# Editing a minibinder against a Mucilaginibacter acetyltransferase

The target, an amino-acid N-acetyltransferase from Mucilaginibacter: MKIENAANYRDEVIGLLATENLPVADLPLNLNNFLVALQNNEVIGVAGLEVYGTGALLRSLAVHAAHRGQGIADQLLQNISALGSLKGINELYLLTETAPAYFEKKGFVNITRAEVPAGVQQSSEFSHVCPQSAIVMKKII

The starting binder, 75 residues long: MRSRKELFEEMAEYAKEQAGEKLKEELLEALEKDEGDPEFFLKLAREISEESGISEEEVLRRFVKVYKKFRRENQ

Predicted starting complex, target first:
């Protein structure tokens, strides 16, 4: 298993996200801030950043159901956080309906939507894609 | 103030110590080509981990620490 830039894997990323019932219509035109997990040249996981100044939205974190329980999500999160840091990002933000406990274990804390920078709030995820009931979380990286 | 060359040399020495001369040469070649975007460092960290047995997380943590020090010193 290896982690690579997702730019050449757009169709595979869309397929994985659709299978996992995650948004695909608002994906960026290029995936230069996205990473894929590959096994036998097959995309089995994805994670991405939307960059807004020194803050970023962490989105599209998914692992193929047949490959869960093997630490792939953890490796994607470690790599996407390192990518963000190397790009000068200081804070990651995310929305989650289902996994707040997972992200708490990874150092994210619950915050209010009002605490999110205006740039990040302009993302489609914050404005209309995710329900208002989704939990907002932040991590300093 | 530290230069981009000094940043690459510190990372290159770490790569040599952990994984050998080939990876040092790859990093110095990237410097010569004015390459070294963040994705390059993720790839390099994986290669160091594979050659040395050190976890990729630990290698990435070291690279991020060096990069943040460089940024603070150049601001």
């Amino acid at each position: 298993m290896k982690i690579e830039n997702a730019a050449n894997y757009r169709d595979e990323v869309i397929g994985l996200l659709a299978t996992e019932n995650l948004p695909v219509a608002d994906l960026p035109l290029n995936l230069n801030n996205f990473l894929v997990a590959l096994q036998n040249n097959e995309v089995i996981g994805v994670a991405g950043l939307e960059v807004y100044g020194t803050g970023a939205l962490l989105r599209s974190l998914a692992v193929h159901a047949a490959h869960r329980g093997q630490g792939i999500a953890d490796q994607l999160l470690q790599n996407i956080s390192a990518l963000g840091s190397l790009k000068g990002i200081n804070e990651l933000y995310l929305l989650t309906e289902t996994a707040p406990a997972y992200f708490e274990k990874k150092g994210f804390v619950n915050i209010t939507r009002a605490e999110v920078p205006a740039g990040v709030q302009q993302s489609s995820e914050f404005s209309h894609v995710c329900p208002q009931s989704a939990i907002v979380m932040k991590k300093i990286i | 103030m530290r230069s981009r060359k000094e940043l690459f040399e510190e990372m290159a020495e770490y790569a040599k110590e952990q994984a050998g001369e080939k990876l040092k040469e790859e990093l110095l070649e990237a410097l010569e080509k004015d390459e070294g975007d963040p994705e390059f460092f993720l790839k390099l960290a994986r290669e160091i981990s594979e050659e040395s047995g050190i976890s990729e997380e630990e290698v990435l943590r070291r690279f991020v620490k060096v990069y943040k020090k460089f940024r603070r010193e150049n601001q």

The binder's third and fourth helices lay against a target helix spanning Gln78 to Lys87, where Ala82, Leu83 and Leu86 offered a nonpolar patch among polar neighbors. Every structure and effect reported here came from computer prediction, not measurement. Each mutant was built from, and compared with, the best design so far, called the parent sequence.

## Along the target helix

Phenylalanine in place of Leu60, with glycine in place of Arg71, was predicted to be detrimental to binding. Leu60 had rested on the target's Asn79 and Ala82, while Arg71 had grazed its Gly88. The mutant could not be placed reliably; a ring may have crowded the site, or glycine loosened the helix.

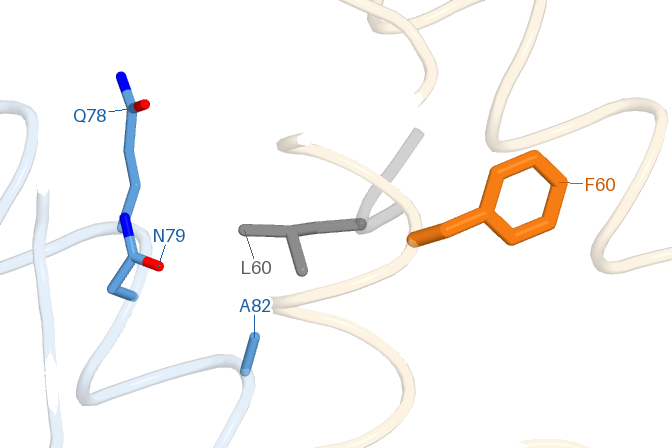
Phenylalanine in place of Leu60, overlaid on the parent pose near target Gln78, Asn79 and Ala82, with the old side chain gray, the new orange and target residues blue. Only one of the repeated predictions is pictured each time, with dashes for its possible hydrogen bonds; the text follows the consensus of the predictions, so the two can differ.

The prediction for isoleucine in place of Leu42 and tyrosine in place of Phe63 was a loss. Leu42 had met the target's Leu35 and Leu83, and Phe63 had brushed its Leu86. No dependable pose emerged to show whether the new branching or the added hydroxyl mattered.

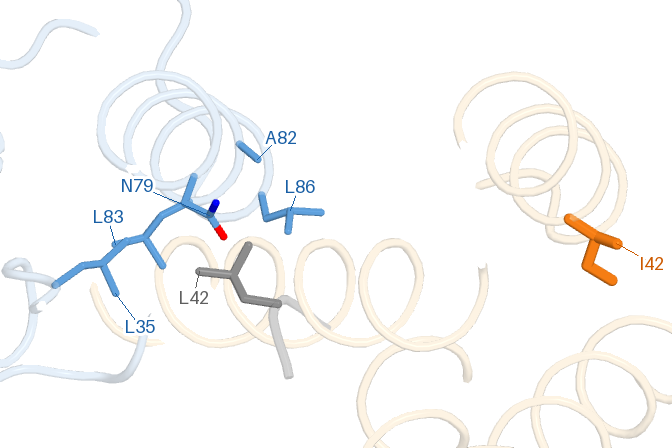
Isoleucine in place of Leu42, overlaid on the parent pose near target Leu35 and Leu83.

Alanine in place of both Leu60 and Arg71 was modelled as probably a worse binder, with no settled pose. A methyl group would struggle to cover the target's Asn79 and Ala82 as leucine had, though either edit could have contributed.

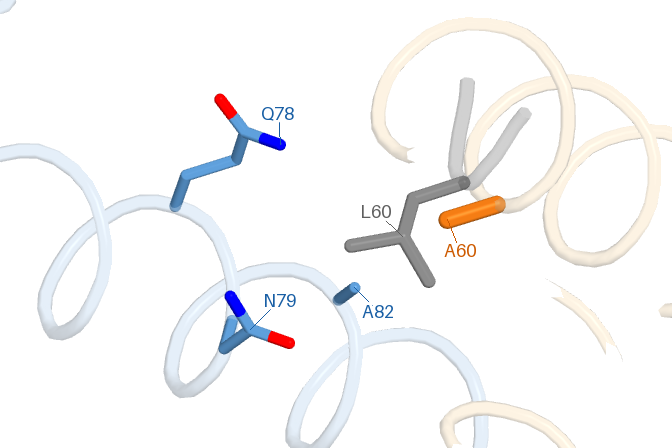
Alanine in place of Leu60, near target Gln78, Asn79 and Ala82.

Carrying serine in place of Leu60 and tryptophan in place of Arg71, the binder was expected to be weaker than the parent sequence. Its placement was uncertain. Serine offered little nonpolar surface for the target's Ala82, and tryptophan may have been awkward beside its Gly88.

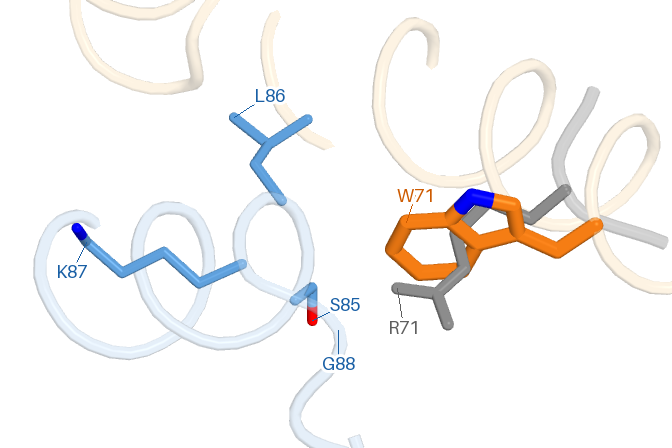
Tryptophan in place of Arg71, near target Ser85 through Gly88.

Isoleucine in place of Leu42 and tyrosine in place of Arg46 were predicted to benefit binding. Isoleucine kept the contact with the target's Leu83 but left its Leu35. Tyrosine lay against target Lys2 as arginine had, without the hydrogen bond to the target's Ile3 backbone. The binder's Glu39 also lost its bond to target Asn5.

An aromatic ring can sit well along lysine's carbon chain, but these thinner contacts did not explain the gain. Both edits entered the parent sequence.

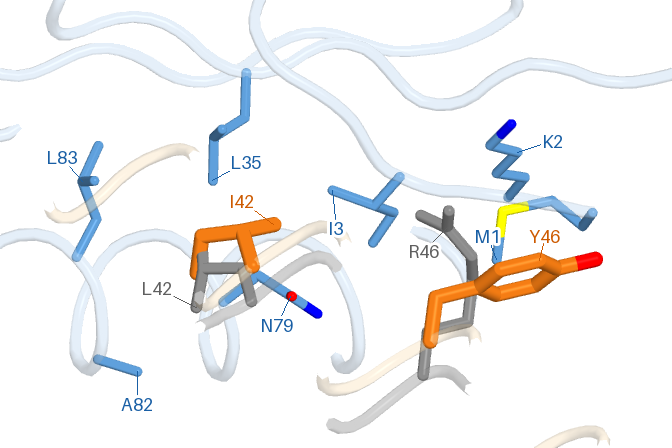
Isoleucine in place of Leu42 and tyrosine in place of Arg46, near target Lys2, Ile3, Leu35 and Leu83.

## The polar rim and the patch around Leu86

For aspartate in place of both Glu39 and Glu56, with leucine in place of Arg71, the computed result was a large loss. Glu39 had formed a salt bridge with the target's Lys87, Glu56 had skimmed its Asn79, and Arg71 by now hydrogen-bonded to its Gly88 backbone. No reliable pose remained. Shorter acids have less reach, and leucine's side chain cannot donate a hydrogen bond, so several links may have suffered.

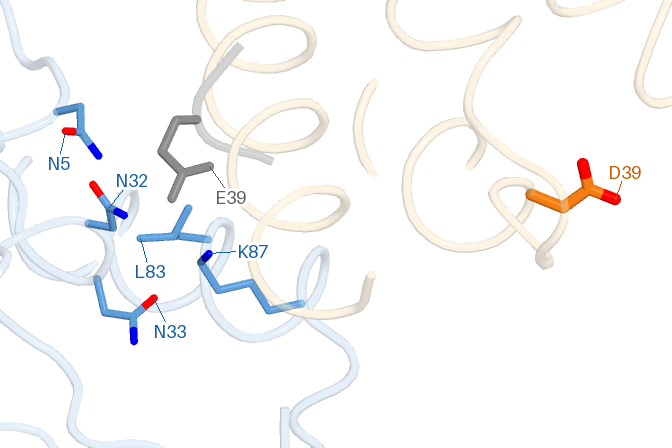
Aspartate in place of Glu39, overlaid on the parent pose near target Asn5, Leu83 and Lys87.

Alanine in place of Phe41 and isoleucine in place of Val64 were predicted to make a poorer binder. Position 41 stayed at the fringe of target Leu86, while isoleucine added that leucine to valine's partners, target Ala82 and Ser85. The binder's Arg71 gained bonds to the target backbone, but its Glu57 lost a hydrogen bond to target Gln78, and its Leu60 and Tyr67 left target Asn79 and Ser85, respectively. Those losses may have outweighed the gains.

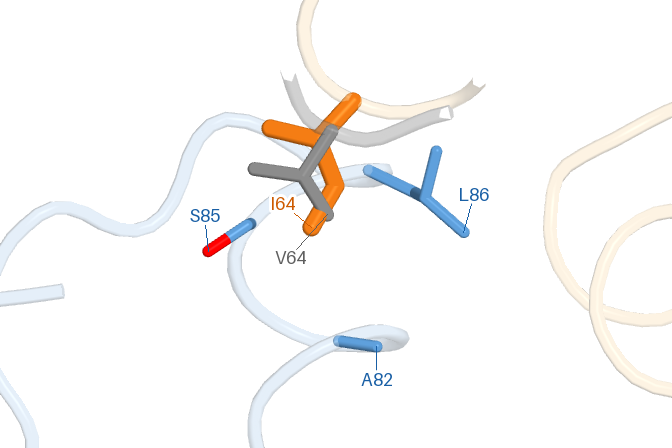
Isoleucine in place of Val64, near target Ala82, Ser85 and Leu86.

With leucine in place of Glu57 and histidine in place of Arg71, binding was expected to be far weaker. The complex could not be modelled with confidence. Leucine could not replace glutamate's hydrogen bond to the target's Gln78, and histidine may have fallen short of its Gly88 backbone.

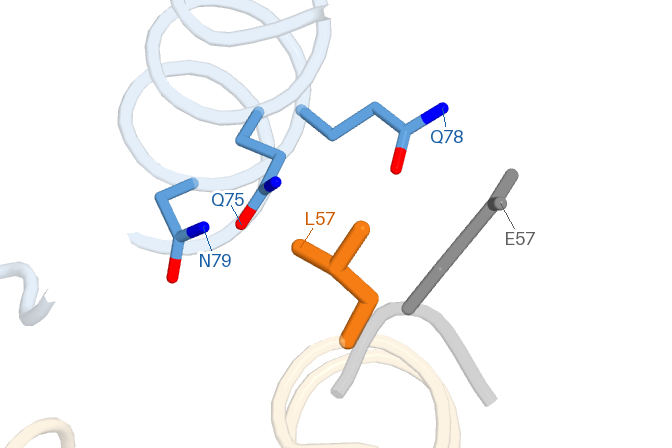
Leucine in place of Glu57, near target Gln75, Gln78 and Asn79.

Valine in place of Glu56 and arginine in place of Tyr67 were predicted to be highly detrimental. Glu56 had hardly engaged the target's Asn79, whereas Tyr67 had covered its Ser85 and Leu86. Trading that ring for a charge was a plausible cause, though valine also suits helices poorly and there was no trustworthy pose to inspect.

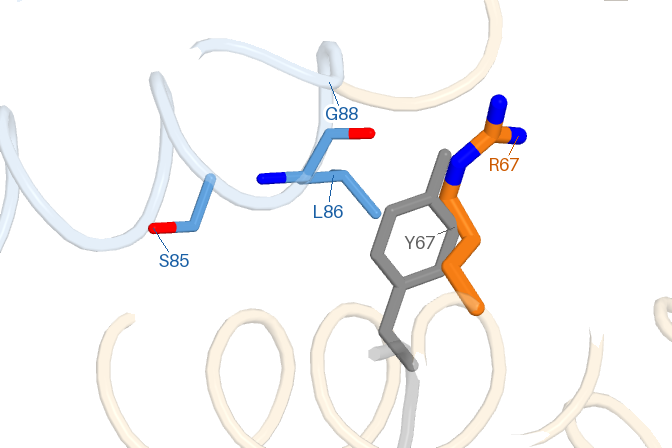
Arginine in place of Tyr67, near target Ser85, Leu86 and Gly88.

The prediction for alanine in place of Ser49 and arginine in place of Lys68 was a loss. Position 49 had no lasting target contact either way. Arginine kept lysine's hydrogen bond to the target's Ile141 backbone and added one to its Ser85. The binder's Tyr46 also reached target Ile3, and its Glu56 bonded to target Asn79. These added contacts left the decline unexplained.

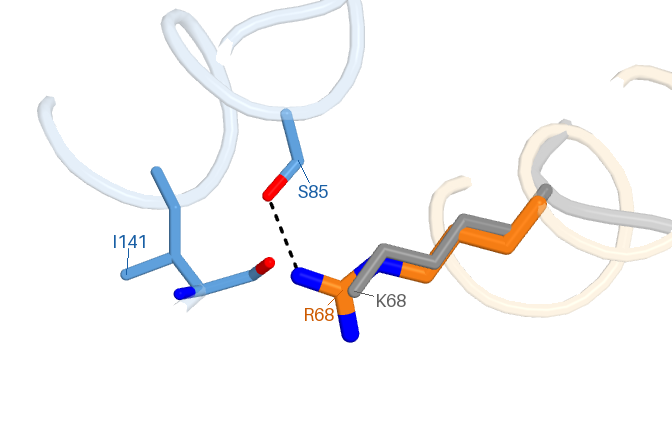
Arginine in place of Lys68, near target Ser85 and Ile141.

## Around the target's Lys87 and Leu83

Aspartate in place of Gly36 and alanine in place of Pro38 gave what was modelled as probably a better binder. Where glycine had made no stable contact, aspartate formed a salt bridge from the binder's loop to target Lys87. Alanine kept proline's contacts with target Leu86 and Lys87.

Nearby, the binder's Glu39 left target Lys87 and Leu83 and regained its bond to target Asn5, while binder Phe41 settled against target Leu86 and binder Ile42 against target Ala82. The new acid may have freed Glu39 by taking over the lysine, although neither edit was tested alone. Both were carried forward.

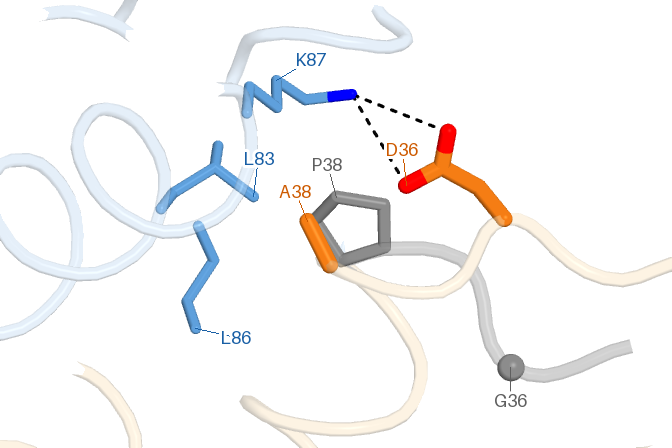
Aspartate in place of Gly36 and alanine in place of Pro38, near target Leu83, Leu86 and Lys87.

Carrying valine in place of Ile42 and phenylalanine in place of Tyr67, the mutant was expected to bind more weakly than this new parent sequence. Valine retained the target's Leu83 but lost its Ala82. Phenylalanine kept target Ser85 and Leu86 and added Gly88. Either the reduced packing at 42 or the missing hydroxyl at 67 could have been responsible.

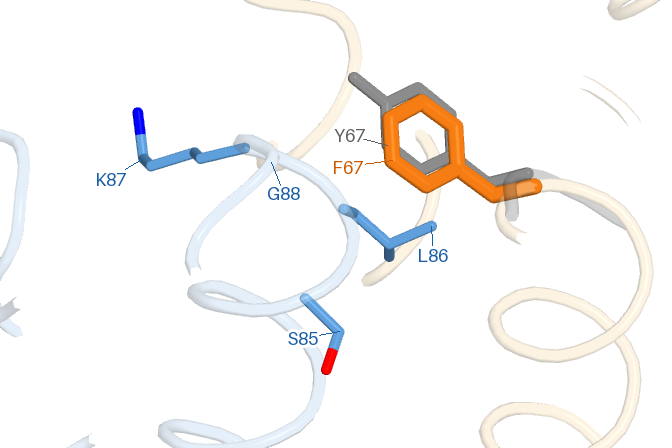
Phenylalanine in place of Tyr67, near target Ser85 through Gly88.

Leucine in place of Ile42 and arginine in place of Glu56 were predicted to harm binding. Leucine exchanged the target's Ala82 for its Leu35, still touching Leu83. Arginine turned a marginal contact into hydrogen bonds with the target's Asn79 and Ile3 backbone, but the binder's Glu57 lost its bond to target Gln78. The new bonds apparently did not repay what was given up.

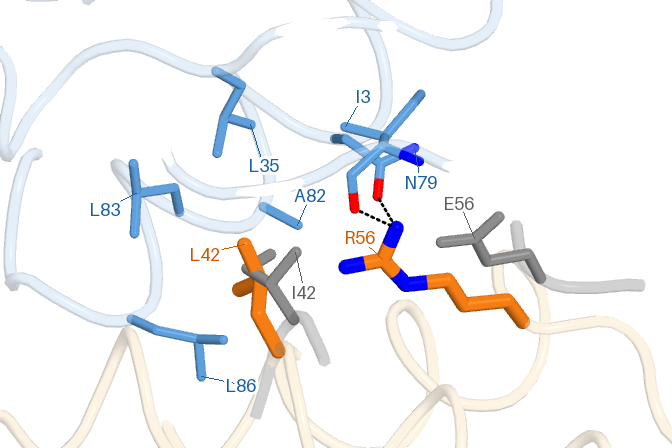
Leucine in place of Ile42 and arginine in place of Glu56, near target Ile3, Leu35, Asn79 and Leu83.

The computed verdict on leucine in place of Ala38 and phenylalanine in place of Tyr67 was a large loss. Both original residues had leaned on target Leu86, and the mutant found no convincing pose. Since phenylalanine had kept the ring's contacts earlier, crowding at 38 was the likelier explanation, though unproven.

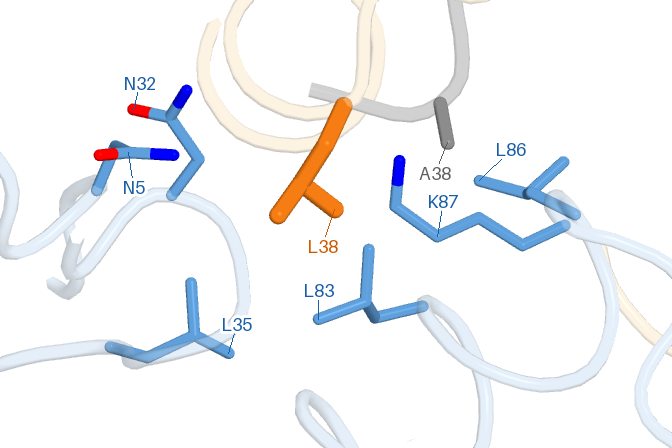
Leucine in place of Ala38, near target Leu83, Leu86 and Lys87.

## Around the target's Ser85 and Ile141

Aspartate in place of Glu39 with isoleucine in place of Val64 was modelled as probably a neutral change. Aspartate preserved the hydrogen bond to target Asn5 with less packing, and isoleucine matched valine's contacts, by now target Ala82, Ser85 and Leu86. The binder's Glu57 lost its bond to target Gln78, suggesting that bond was not indispensable. The parent sequence stayed as it was.

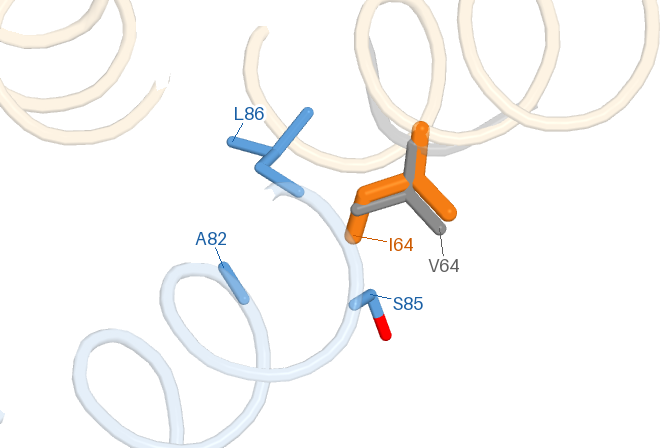
Isoleucine in place of Val64, beside target Ala82, Ser85 and Leu86.

With serine in place of its Met1, methionine in place of Leu44 and arginine in place of Lys68, the binder was expected to be stronger. Positions 1 and 44 had no persistent target contact before or after. Arginine maintained the bond to the target's Ile141 backbone, and the binder's Tyr67 extended onto target Gly88. These small changes did not clearly explain the gain, and Arg68 had already appeared in a losing pair. All three edits joined the parent sequence.

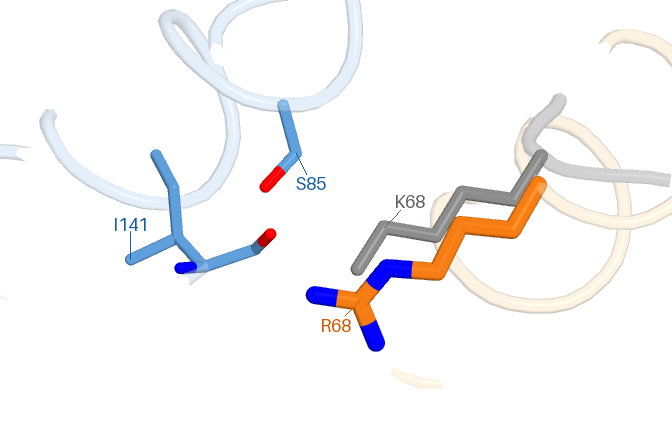
Arginine in place of Lys68, beside target Ser85 and Ile141.

Arginine in place of Leu60, isoleucine in place of Val64 and serine in place of Tyr67 were predicted to damage binding severely. The original trio had covered the target from Asn79 to Gly88. The binder shifted, none of the replacements held a contact, and its Glu57 and Arg71 lost their bonds to target Gln78 and Gly88. Putting a charge and a small polar group into this packing strip probably disrupted it.

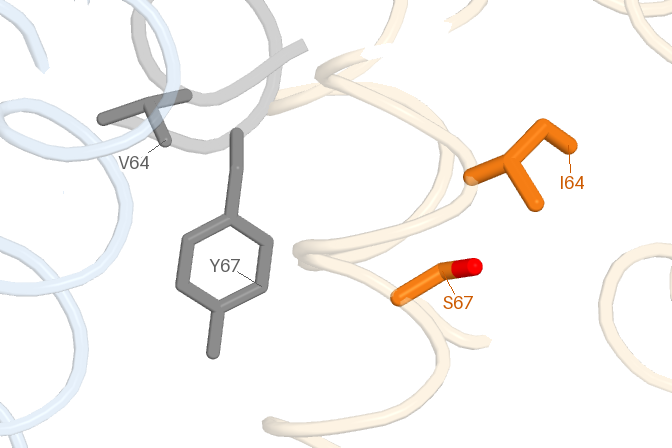
Isoleucine in place of Val64 and serine in place of Tyr67, with the old binder overlaid on the new pose.

The prediction for glutamine in place of Tyr46 and isoleucine in place of Val64 was a large loss. Tyr46 had rested on the target's Lys2, and Val64 on its Ala82, Ser85 and Leu86; the mutant had no credible pose. Because Ile64 had been tolerated in a neutral pair, suspicion fell mainly on the missing ring.

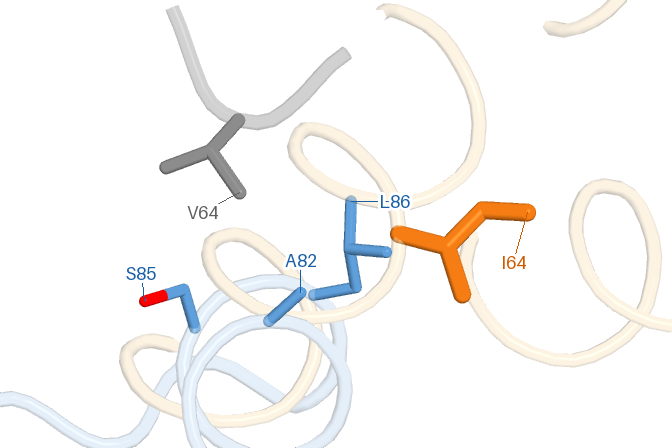
Isoleucine in place of Val64, overlaid on the parent pose near target Ala82, Ser85 and Leu86.

## The whole interface

The best design overall: SRSRKELFEEMAEYAKEQAGEKLKEELLEALEKDEDDAEFFIKMAYEISEESGISEEEVLRRFVKVYRKFRRENQ

It carried Ser1, Asp36, Ala38, Ile42, Met44, Tyr46 and Arg68, and was predicted to bind far better than the start, with a confidently modelled interface.

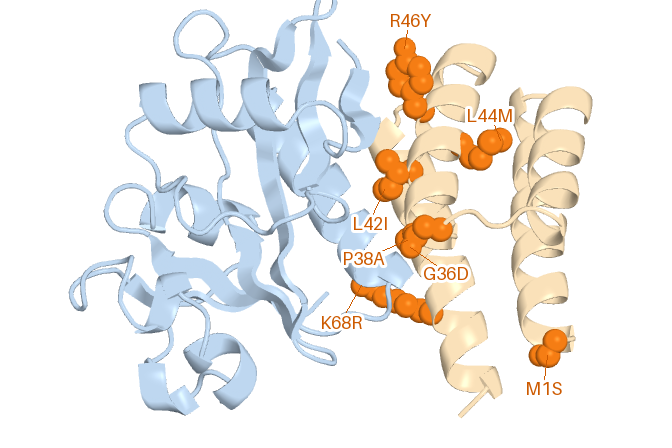
The final complex, with the target pale blue, the binder pale orange and side chains that differ from the start as orange spheres.

The predictions favored a binder that covered the target's Ala82, Leu83 and Leu86 with fitted, largely nonpolar side chains: small at 38, isoleucine at 42, leucine at 60, valine at 64, and aromatic at 41 and 67. They also favored tyrosine at 46 against target Lys2.

Around that center, the preferred design had acids at 36, 39 and 57, facing target Lys87, Asn5 and Gln78, respectively. Long hydrogen-bond donors completed the rim, with binder Arg68 reaching the target's Ile141 backbone and binder Arg71 its Gly88 backbone and Asn90.

Because edits always came in groups, these preferences remained inferences. The predictions disfavored mutants that added bulk at 38, removed the rings at 41, 46 or 67, or replaced Glu57, Leu60 or Arg71, and extra hydrogen bonds at the rim were no guarantee of better predicted binding.